Interviewer: The starting design is an antibody Fv against a DUF3319 domain-containing protein.

Target: MAAATYRGFTLKTAGNSTDVWQVQIKNHTLSGSMPAVKKSIDWFCDTANIIDPKEFGSLGNKKETEGSPVQEDFHGYTLKNDNGNPNEWYCFFNGKLIKGGKLAMQKHIEAYLIAKQKAEQQQKK

Starting design: VH: QVQLVQSGAEVKKPGASVKVSCKASGYTFTDSLINWVRQAPGQGLEWMGEIQTAVDLTYYDEKFQGRVTMTRDTSISTAYMELSRLRSDDTAVYYCARTDLLDETSIDYWGQGTTVTVSS VL: DIQMTQSPSFLSASVGDRVTITCRASQSIGNLLAWYQQKPEKAPKRLIYKASNLDSGVPSRFSGSGSGTEFTLTISSLQPEDFATYYCQQGLQPPLTFGQGTKLEIK

The two are predicted to dock like this:
Amino acid sequence: MAAATYRGFTLKTAGNSTDVWQVQIKNHTLSGSMPAVKKSIDWFCDTANIIDPKEFGSLGNKKETEGSPVQEDFHGYTLKNDNGNPNEWYCFFNGKLIKGGKLAMQKHIEAYLIAKQKAEQQQKK
Amino acid sequence: QVQLVQSGAEVKKPGASVKVSCKASGYTFTDSLINWVRQAPGQGLEWMGEIQTAVDLTYYDEKFQGRVTMTRDTSISTAYMELSRLRSDDTAVYYCARTDLLDETSIDYWGQGTTVTVSS
Amino acid sequence: DIQMTQSPSFLSASVGDRVTITCRASQSIGNLLAWYQQKPEKAPKRLIYKASNLDSGVPSRFSGSGSGTEFTLTISSLQPEDFATYYCQQGLQPPLTFGQGTKLEIK
């Protein structure tokens, strides 16, 4: 059984497998690849929400490369891309994980912000 | 008043495809997501996926990945769901359902439903 | 996927009774839970969003509570028109998942 520590959490291999890792967060046991489990830990640290490592899909199966992951702040939202594939951007957006192309995600965020501004203006009247 | 009006009932053979439409009115269509949820006879609710109407951003349940396509036409405020390679266990009522962009955590309005019957 | 488990699956009660339906999530969902009412041959209707907020036009006898993994829907004084099936739904992450339903019948 191998063990590791990441951001204050203890990760352990499941049984005899070196490819399946587990972590306990509050009352939940999360399982997946090491990169996917780390992403779930990051989401919990950043948002206080738990997301299953399998929800990252192919994003969670990629090892970190020698090059830096790309991230971009857009109106207070952090958009990330671990592998440079233009269709594999992801963002924790208002309690949801969204995935896809960066331009589509930016347009989604803009539409939300416009709707939010309209709602705030109506409340002030 | 927000309304979602769906196309009529469909009867299909196994292996065919069905495309259900959902016309929205009473609000700004691009301020929403459209969910598709189905209900087999006597069964509970099953979420199929969603489309953000302002952009071409979709998210499908894994169970339907590869068989479902969700699209929209903003010029006529209409969303579409197409399900291919139909099987008898796809017999269900299919609902379109609105989520407000300001609160994407639940569904505030539902269409009347479209019955799709798949029989040999 | 986050599993949502309702109890009971079936409930028989009289007009005027206080009714409680429980929903449990397989992991914490914060307060991101909604309740729906569905009458036979009709689309569902949202009653409660974000665990405890009553939707517009919903009678005040309906209330919701809970957070994390345990949630309840309460009808304080059951009326004949409350005969329906009730569903909970988590809104934390796709796929959005529903409880299996609670069918409420009037004695």
């Amino acid at each position: 059984m191998a063990a590791a520590t990441y951001r204050g959490f203890t990760l352990k291999t499941a049984g005899n497998s070196t490819d399946v890792w587990q972590v306990q967060i509050k009352n939940h046991t999360l399982s997946g690849s090491m990169p996917a489990v780390k992403k779930s830990i990051d989401w919990f640290c950043d948002t206080a929400n738990i997301i299953d490592p399998k929800e990252f899909g192919s994003l969670g199966n990629k090892k970190e490369t020698e090059g830096s992951p790309v991230q971009e702040d857009f109106h207070g939202y952090t958009l990330k891309n671990d592998n440079g594939n233009p269709n594999e951007w992801y963002c924790f957006f208002n309690g949801k994980l969204i995935k896809g192309g960066k331009l589509a995600m930016q347009k989604h965020i803009e539409a939300y912000l416009i709707a939010k501004q309209k709602a705030e203006q109506q409340q002030k009247k | 008043q927000v309304q979602l009006v769906q196309s009529g009932a469909e009867v299909k053979k196994p292996g065919a495809s069905v495309k259900v439409s959902c016309k929205a009115s009473g609000y700004t269509f691009t301020d929403s997501l459209i969910n598709w949820v189905r209900q087999a006879p006597g069964q509970g609710l099953e979420w199929m996926g969603e489309i953000q109407t302002a952009v071409d951003l979709t998210y499908y349940d894994e169970k339907f990945q590869g068989r479902v396509t969700m699209t929209r036409d903003t010029s006529i405020s209409t969303a579409y769901m197409e399900l291919s390679r139909l099987r008898s266990d796809d017999t269900a009522v299919y609902y379109c359902a609105r989520t407000d962009l300001l609160d994407e955590t639940s569904i505030d309005y539902w269409g009347q439903g479209t019955t799709v019957t798949v029989s040999s | 996927d986050i599993q949502m488990t309702q109890s009971p699956s079936f409930l028989s009660a009289s007009v005027g009774d206080r009714v409680t339906i429980t929903c449990r999530a397989s992991q914490s969902i914060g307060n991101l839970l909604a309740w729906y009412q569905q009458k036979p041959e009709k689309a569902p209707k949202r009653l409660i969003y974000k665990a405890s907020n009553l939707d517009s036009g919903v009678p005040s006898r309906f209330s919701g509570s809970g957070s994390g993994t345990e949630f309840t829907l309460t009808i304080s004084s059951l009326q004949p028109e409350d005969f329906a099936t009730y569903y909970c739904q988590q809104g934390l992450q796709p796929p959005l998942t529903f409880g299996q339903g609670t069918k409420l019948e009037i004695k």

How does it sit?

Designer: The predictions give it no reliable position on the target. All the structures and binding effects here are computed estimates that experiments would have to confirm. Numbering runs sequentially along each chain.

Interviewer: What happens with VL G30N, L92F and P94N?

Designer: Computed binding goes up, and this variant becomes the current lead. VL F92 rests against target L97, and their backbones share a hydrogen bond. VL N30 grazes target G95, and VL N94 grazes target K96. Pairing with a target strand may anchor CDR-L3, though no single mutation can take the credit.

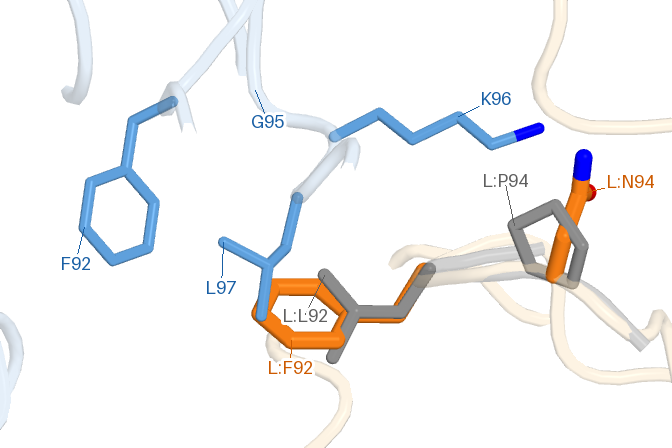
VL L92F and P94N near target F92, G95, K96 and L97, with the old binder laid onto the new pose, old side chains gray, new ones orange and target residues blue. Only one of the repeated predictions is pictured each time, with dashes for its possible hydrogen bonds; the description keeps to bonds found in a majority of the models.

Interviewer: And adding VH L57Y and L102I with VL Q93Y?

Designer: That is predicted to be strongly deleterious. In the current lead, VH L57 meets target A104, VH L102 lies against target Y112, A115 and K116, and VL Q93 makes only glancing contact. The variant has no dependable placement. A larger ring or altered branching may fit these helical residues poorly.

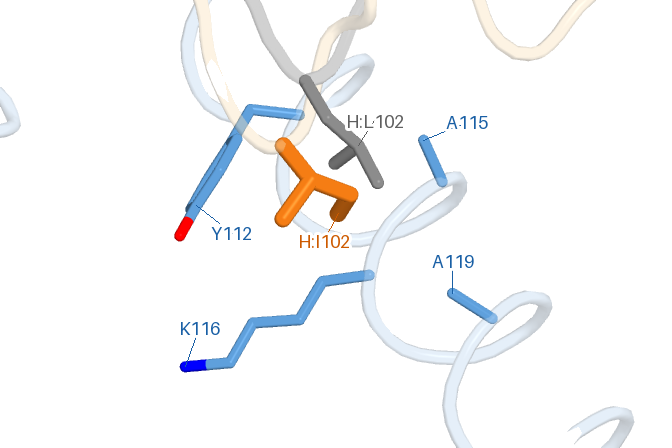
VH L102I beside target Y112, A115, K116 and A119.

Interviewer: What about VH V55L with VL G91H and Q93R?

Designer: Computed binding drops sharply. VH V55 only brushes target K107, and both VL positions brush target K96. All three side chains grow, and no convincing complex emerges. Crowding is plausible, as is repulsion between the new arginine and target K96 and K99.

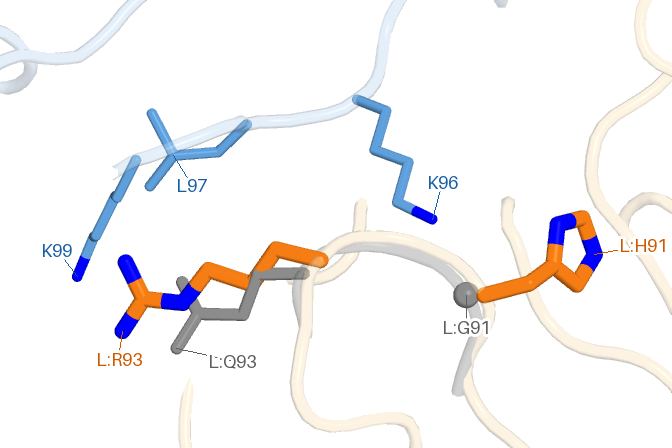
VL Q93R and G91H, laid onto the earlier pose, near target K96, L97 and K99.

Interviewer: How do VH Q52L and E104P fare with VL N94S?

Designer: They are predicted to be very harmful. VH Q52 and E104 both hydrogen-bond to target H108, and the VH E104 backbone bonds to target K96, which VL N94 skims. The variant's position is uncertain. Leucine and proline lack those polar side chains, and proline may also distort CDR-H3.

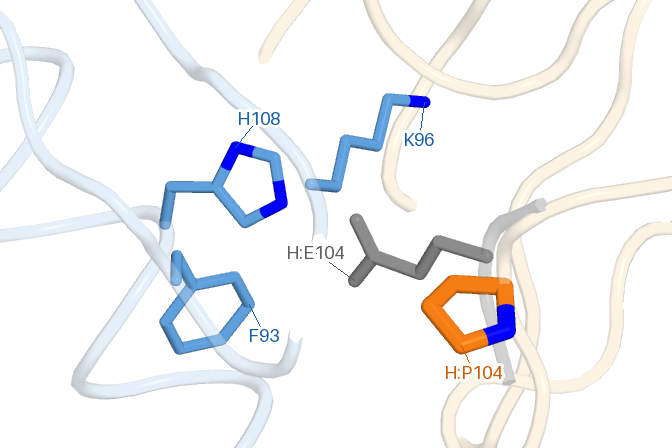
VH E104P, laid onto the earlier pose, near target F93, K96 and H108.

Interviewer: Suppose the mutations are VH Q52T, VH L102V and VL Q93D?

Designer: Computed binding goes far down, with no clear docking arrangement. Each side chain gets shorter, so VH T52 might fall short of target H108, and VH V102 might cover less of target Y112, A115 and K116. The light contacts of VL Q93 offer little explanation.

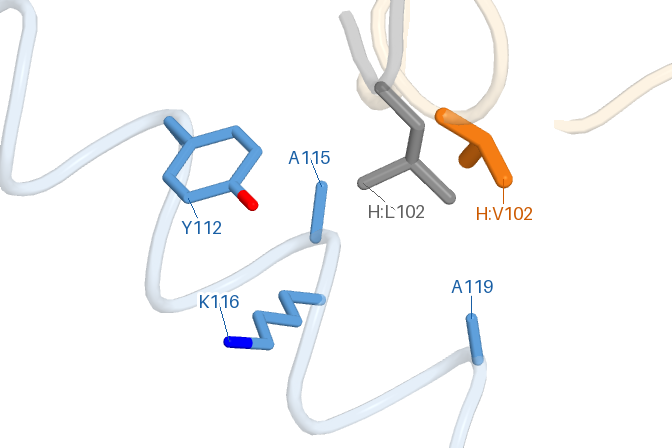
VH L102V, laid onto the earlier pose, beside target Y112, A115, K116 and A119.

Interviewer: What of VH E104F with VL F92L and Q93G?

Designer: The set is predicted to be highly deleterious, and the antibody cannot be placed reliably. Phenylalanine cannot reproduce the hydrogen bond from VH E104 to target H108. VL F92L removes the ring against target L97, and the neighboring glycine may loosen that loop.

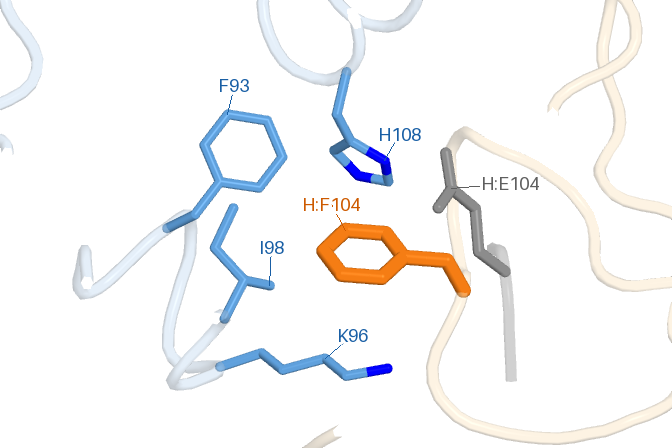
VH E104F among target F93, K96, I98 and H108.

Interviewer: And VL N30G, Q93F and N94I?

Designer: Computed binding goes down. The old polar residues lightly touch target G95, K96, L97 and K99 between them, while the variant has no settled position. Hydrophobic replacements may be poor neighbors for those lysines, but such faint contacts don't establish a cause.

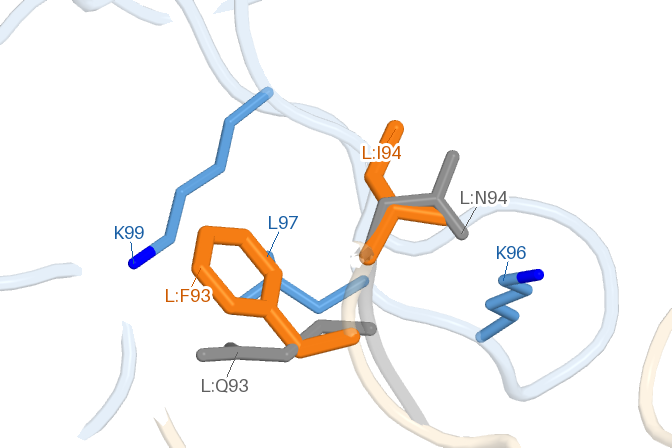
VL Q93F and N94I, laid onto the earlier pose, near target K96, L97 and K99.

Interviewer: What comes of VH Q52L and L101I with VL L32S?

Designer: Computed binding goes up substantially, making this the current lead. VH L52 gives up glutamine's hydrogen bond but stays against target H108. VH I101 meets target A111 and Y112, where leucine meets A111 and A115. VL S32 turns a glancing contact into a hydrogen bond with the target G95 backbone.

Elsewhere, VH E50 gains a salt bridge to target K96 and VL F92 reaches target F92, while VH E104 loses its backbone bond to target K96. The small serine may allow a closer fit, but its contribution isn't isolated. VH Q52L is evidently tolerated here, which casts suspicion on its earlier partners, VH E104P and VL N94S.

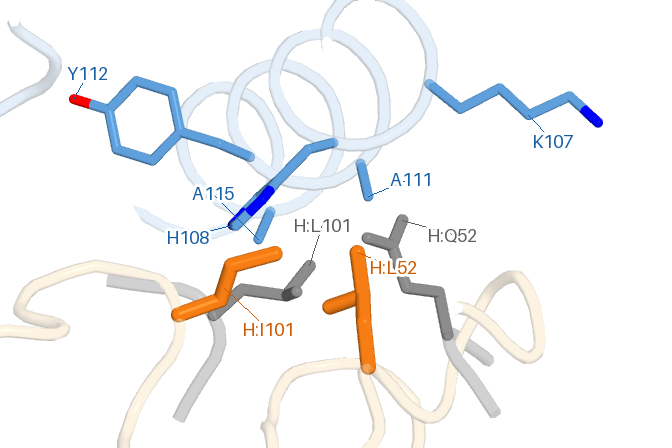
VH L101I and Q52L beside target K107, H108, A111, Y112 and A115.

Interviewer: From there, what do VL N30F, S32P and F92W do?

Designer: They are predicted to be harmful. VL W92 keeps the backbone bond to target L97 and spreads onto target I51, G95 and K96, but VL F30 finds no lasting partner and VL P32 loses serine's bond to target G95. The VH E50 salt bridge also disappears, although VH I101 gains a backbone bond to target N94. The polar losses may outweigh the broader packing.

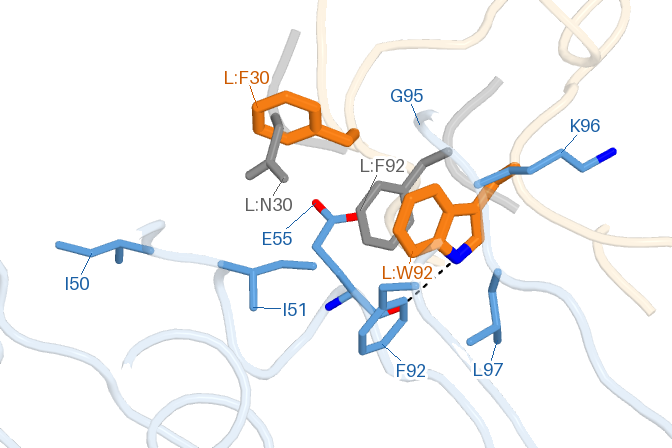
VL F92W and N30F with target I50, I51, E55, F92, G95, K96 and L97.

Interviewer: How about VH I101M and E104A with VL F92N?

Designer: Computed binding falls steeply, and no trustworthy arrangement remains. In the current lead, VH E104 forms a salt bridge with target K96 and hydrogen-bonds to target H108. Alanine can do neither. Losing the VL F92 ring and changing the VH I101 fit against target A111 and Y112 could add to the cost.

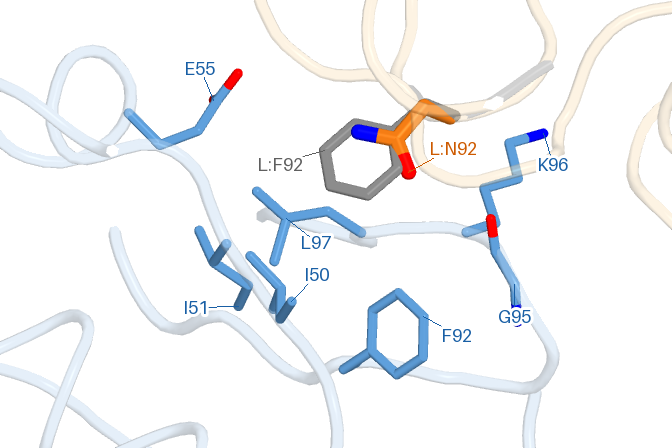
VL F92N, laid onto the earlier pose, near target residues including E55, F92 and L97.

Interviewer: What follows from VH L52Y and V55L with VL S28I?

Designer: This variant is predicted to be deleterious. Yet VH Y52 adds a hydrogen bond to target H108, and VH L55 goes from brushing target K107 to lying against K107, H108 and A111. Where VL S28 grazes target H28, isoleucine meets target L30, I50 and D52, with a backbone bond to the last. These richer contacts don't explain the result.

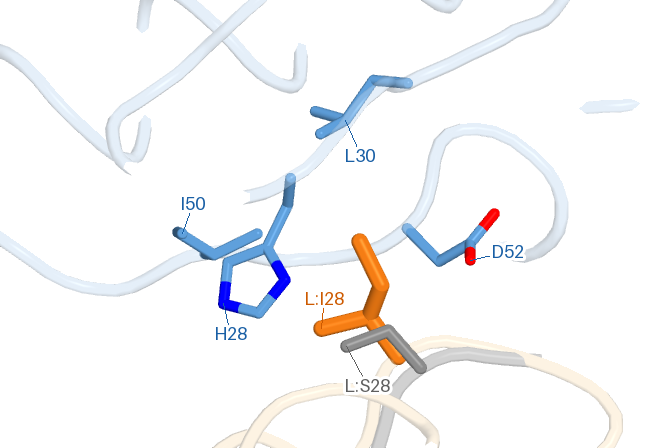
VL S28I near target H28, L30, I50 and D52.

Interviewer: And VH L52P with VL N30G and F92L?

Designer: Computed binding goes down a long way. The antibody shifts, and none of the new residues holds a consistent contact. VH position 52 lets go of target H108, and VL position 92 loses its packing and its backbone bond to target L97. Proline may reshape CDR-H2 while the VL reversions weaken another anchor.

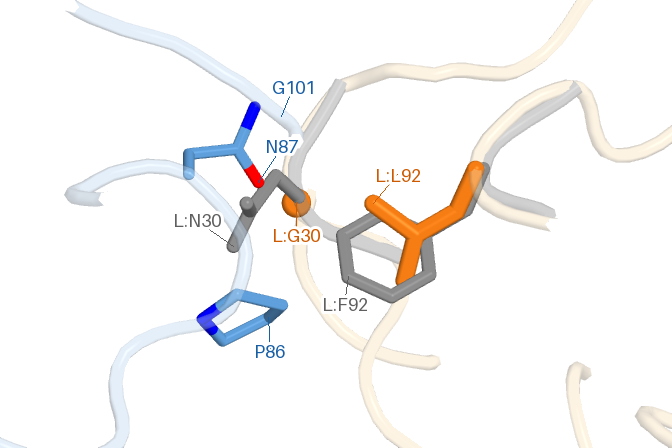
VL F92L and N30G, with the old binder laid onto the new pose, alongside target P86, N87 and G101.

Interviewer: What about VH L52M, L102F and T105S?

Designer: Together they are predicted to be very harmful. The old residues lie against target H108, the target patch around Y112, and target G95, respectively, whereas the variant lacks a credible placement. All three replacements of VH L102 accompany large losses, hinting that leucine's shape matters, though none occurs alone.

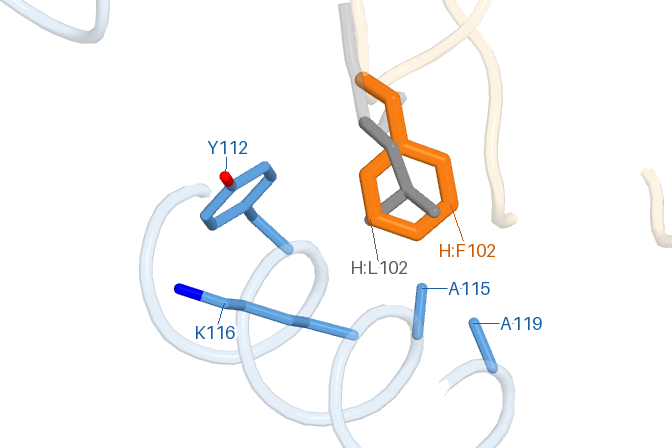
VH L102F beside target Y112, A115, K116 and A119.

Interviewer: How does VH V55T do with VL F92L and N94P?

Designer: There is a large drop in computed binding. VL L92 retains the backbone bond to target L97, but its packing moves from target E55, F92 and L97 to I51. VL P94 touches target K96 without asparagine's hydrogen bond. VH T55 settles against target K107 and VL S28 against target I50, apparently without compensating. Backbone pairing alone seems insufficient.

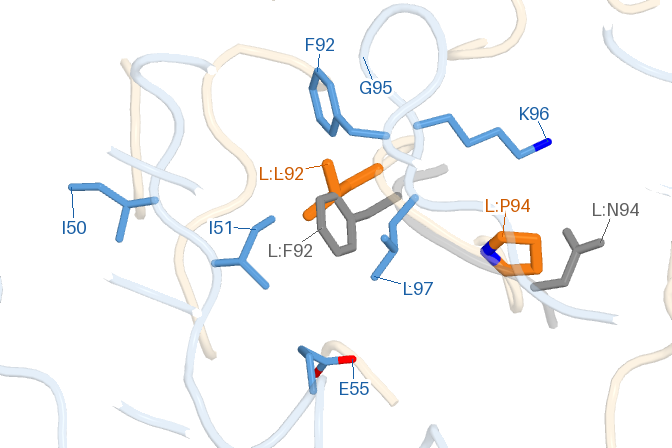
VL F92L and N94P near target residues including I51, E55, F92, K96 and L97.

Interviewer: What happens with VH D31L plus VL N30Y and G91V?

Designer: That is predicted to be strongly deleterious, leaving the complex poorly defined. Leucine cannot keep the salt bridge from VH D31 to target K118. VL N30 skims target I50 and F92, and VL G91 skims target G95 and K96, so larger residues there might crowd the interface.

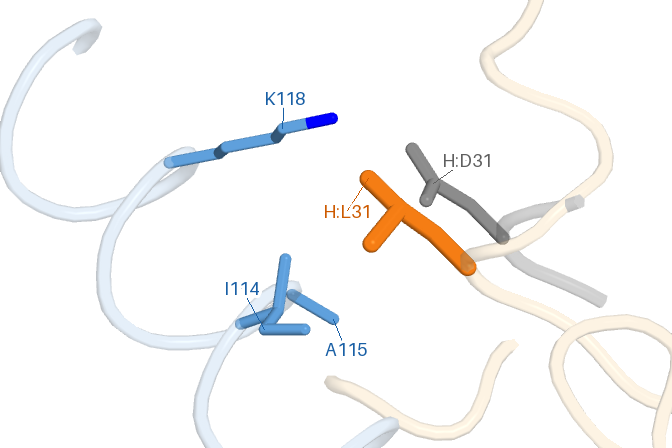
VH D31L near target I114, A115 and K118.

Interviewer: And VL N30D, F92N and N94S?

Designer: Computed binding goes down, and the antibody moves on the target. VL D30 still grazes target F92, VL S94 still bonds to target K96, and VL N92 keeps the backbone bond to target L97. The aromatic packing is gone, however, which seems the likeliest cost even though VL Q93 now leans on target L97.

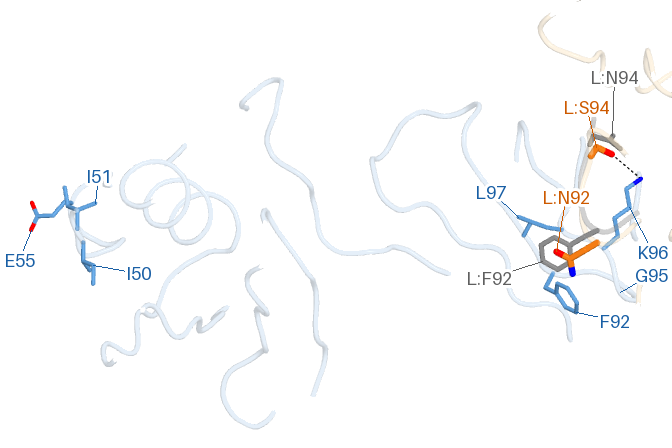
VL F92N and N94S near target residues including E55, F92, K96 and L97.

Interviewer: What of VH E104L with VL Q27N and L96E?

Designer: The combination is predicted to be severely harmful, with no reliable docking. Leucine lacks the charge and hydrogen bonding that VH E104 offers target K96 and H108. VL Q27 rests on target D52 and bonds to target E55, which the shorter asparagine may not reach. VL L96 only brushes target K96, and an acid there doesn't rescue the variant.

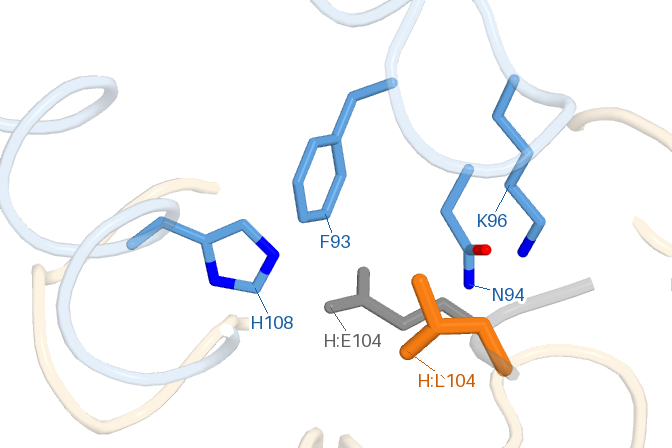
VH E104L among target F93, N94, K96 and H108.

Interviewer: Which design comes out best overall?

Designer: The one carrying VH Q52L and L101I with VL G30N, L32S, L92F and P94N. Its computed binding is far above that of the start, with moderate confidence in the predicted interface.

Final design: VH: QVQLVQSGAEVKKPGASVKVSCKASGYTFTDSLINWVRQAPGQGLEWMGEILTAVDLTYYDEKFQGRVTMTRDTSISTAYMELSRLRSDDTAVYYCARTDILDETSIDYWGQGTTVTVSS VL: DIQMTQSPSFLSASVGDRVTITCRASQSINNSLAWYQQKPEKAPKRLIYKASNLDSGVPSRFSGSGSGTEFTLTISSLQPEDFATYYCQQGFQNPLTFGQGTKLEIK

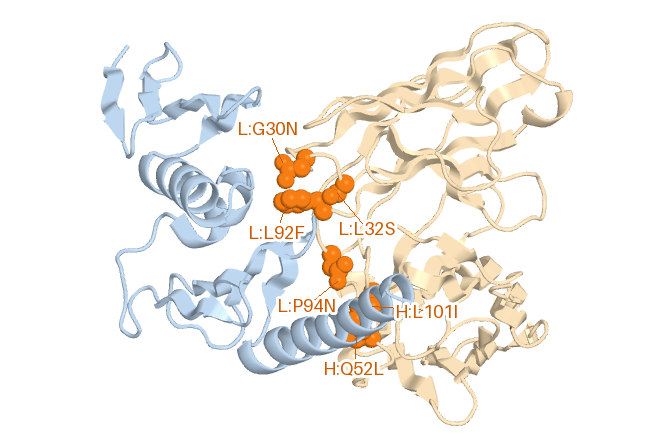
The whole final complex, with the target pale blue, the binder pale orange and side chains that differ from the start as orange spheres.

Interviewer: So what does this target want from a binder?

Designer: The predictions favor aliphatic side chains along its helical face: VH L57 at target A104, VH L52 at target H108, and VH I101 and L102 across target A111, Y112, A115 and K116. They favor acids opposite its lysines, with VH E50 and E104 at target K96 and VH D31 at target K118.

At the target's strands, they favor VL F92, which combines aromatic packing against target F92 and L97 with a backbone bond to the latter. Polar residues complete the fit: VL S32 and VH T105 at target G95, VL N94 at target K96, and VL Q27 and Q93 at target E55.

They disfavor removing those acids, replacing VH L102 or VL F92, and putting proline at the contact positions tried. Extra bulk and extra contacts don't guarantee better computed binding. Because the mutations come in groups, each single-position preference remains an inference.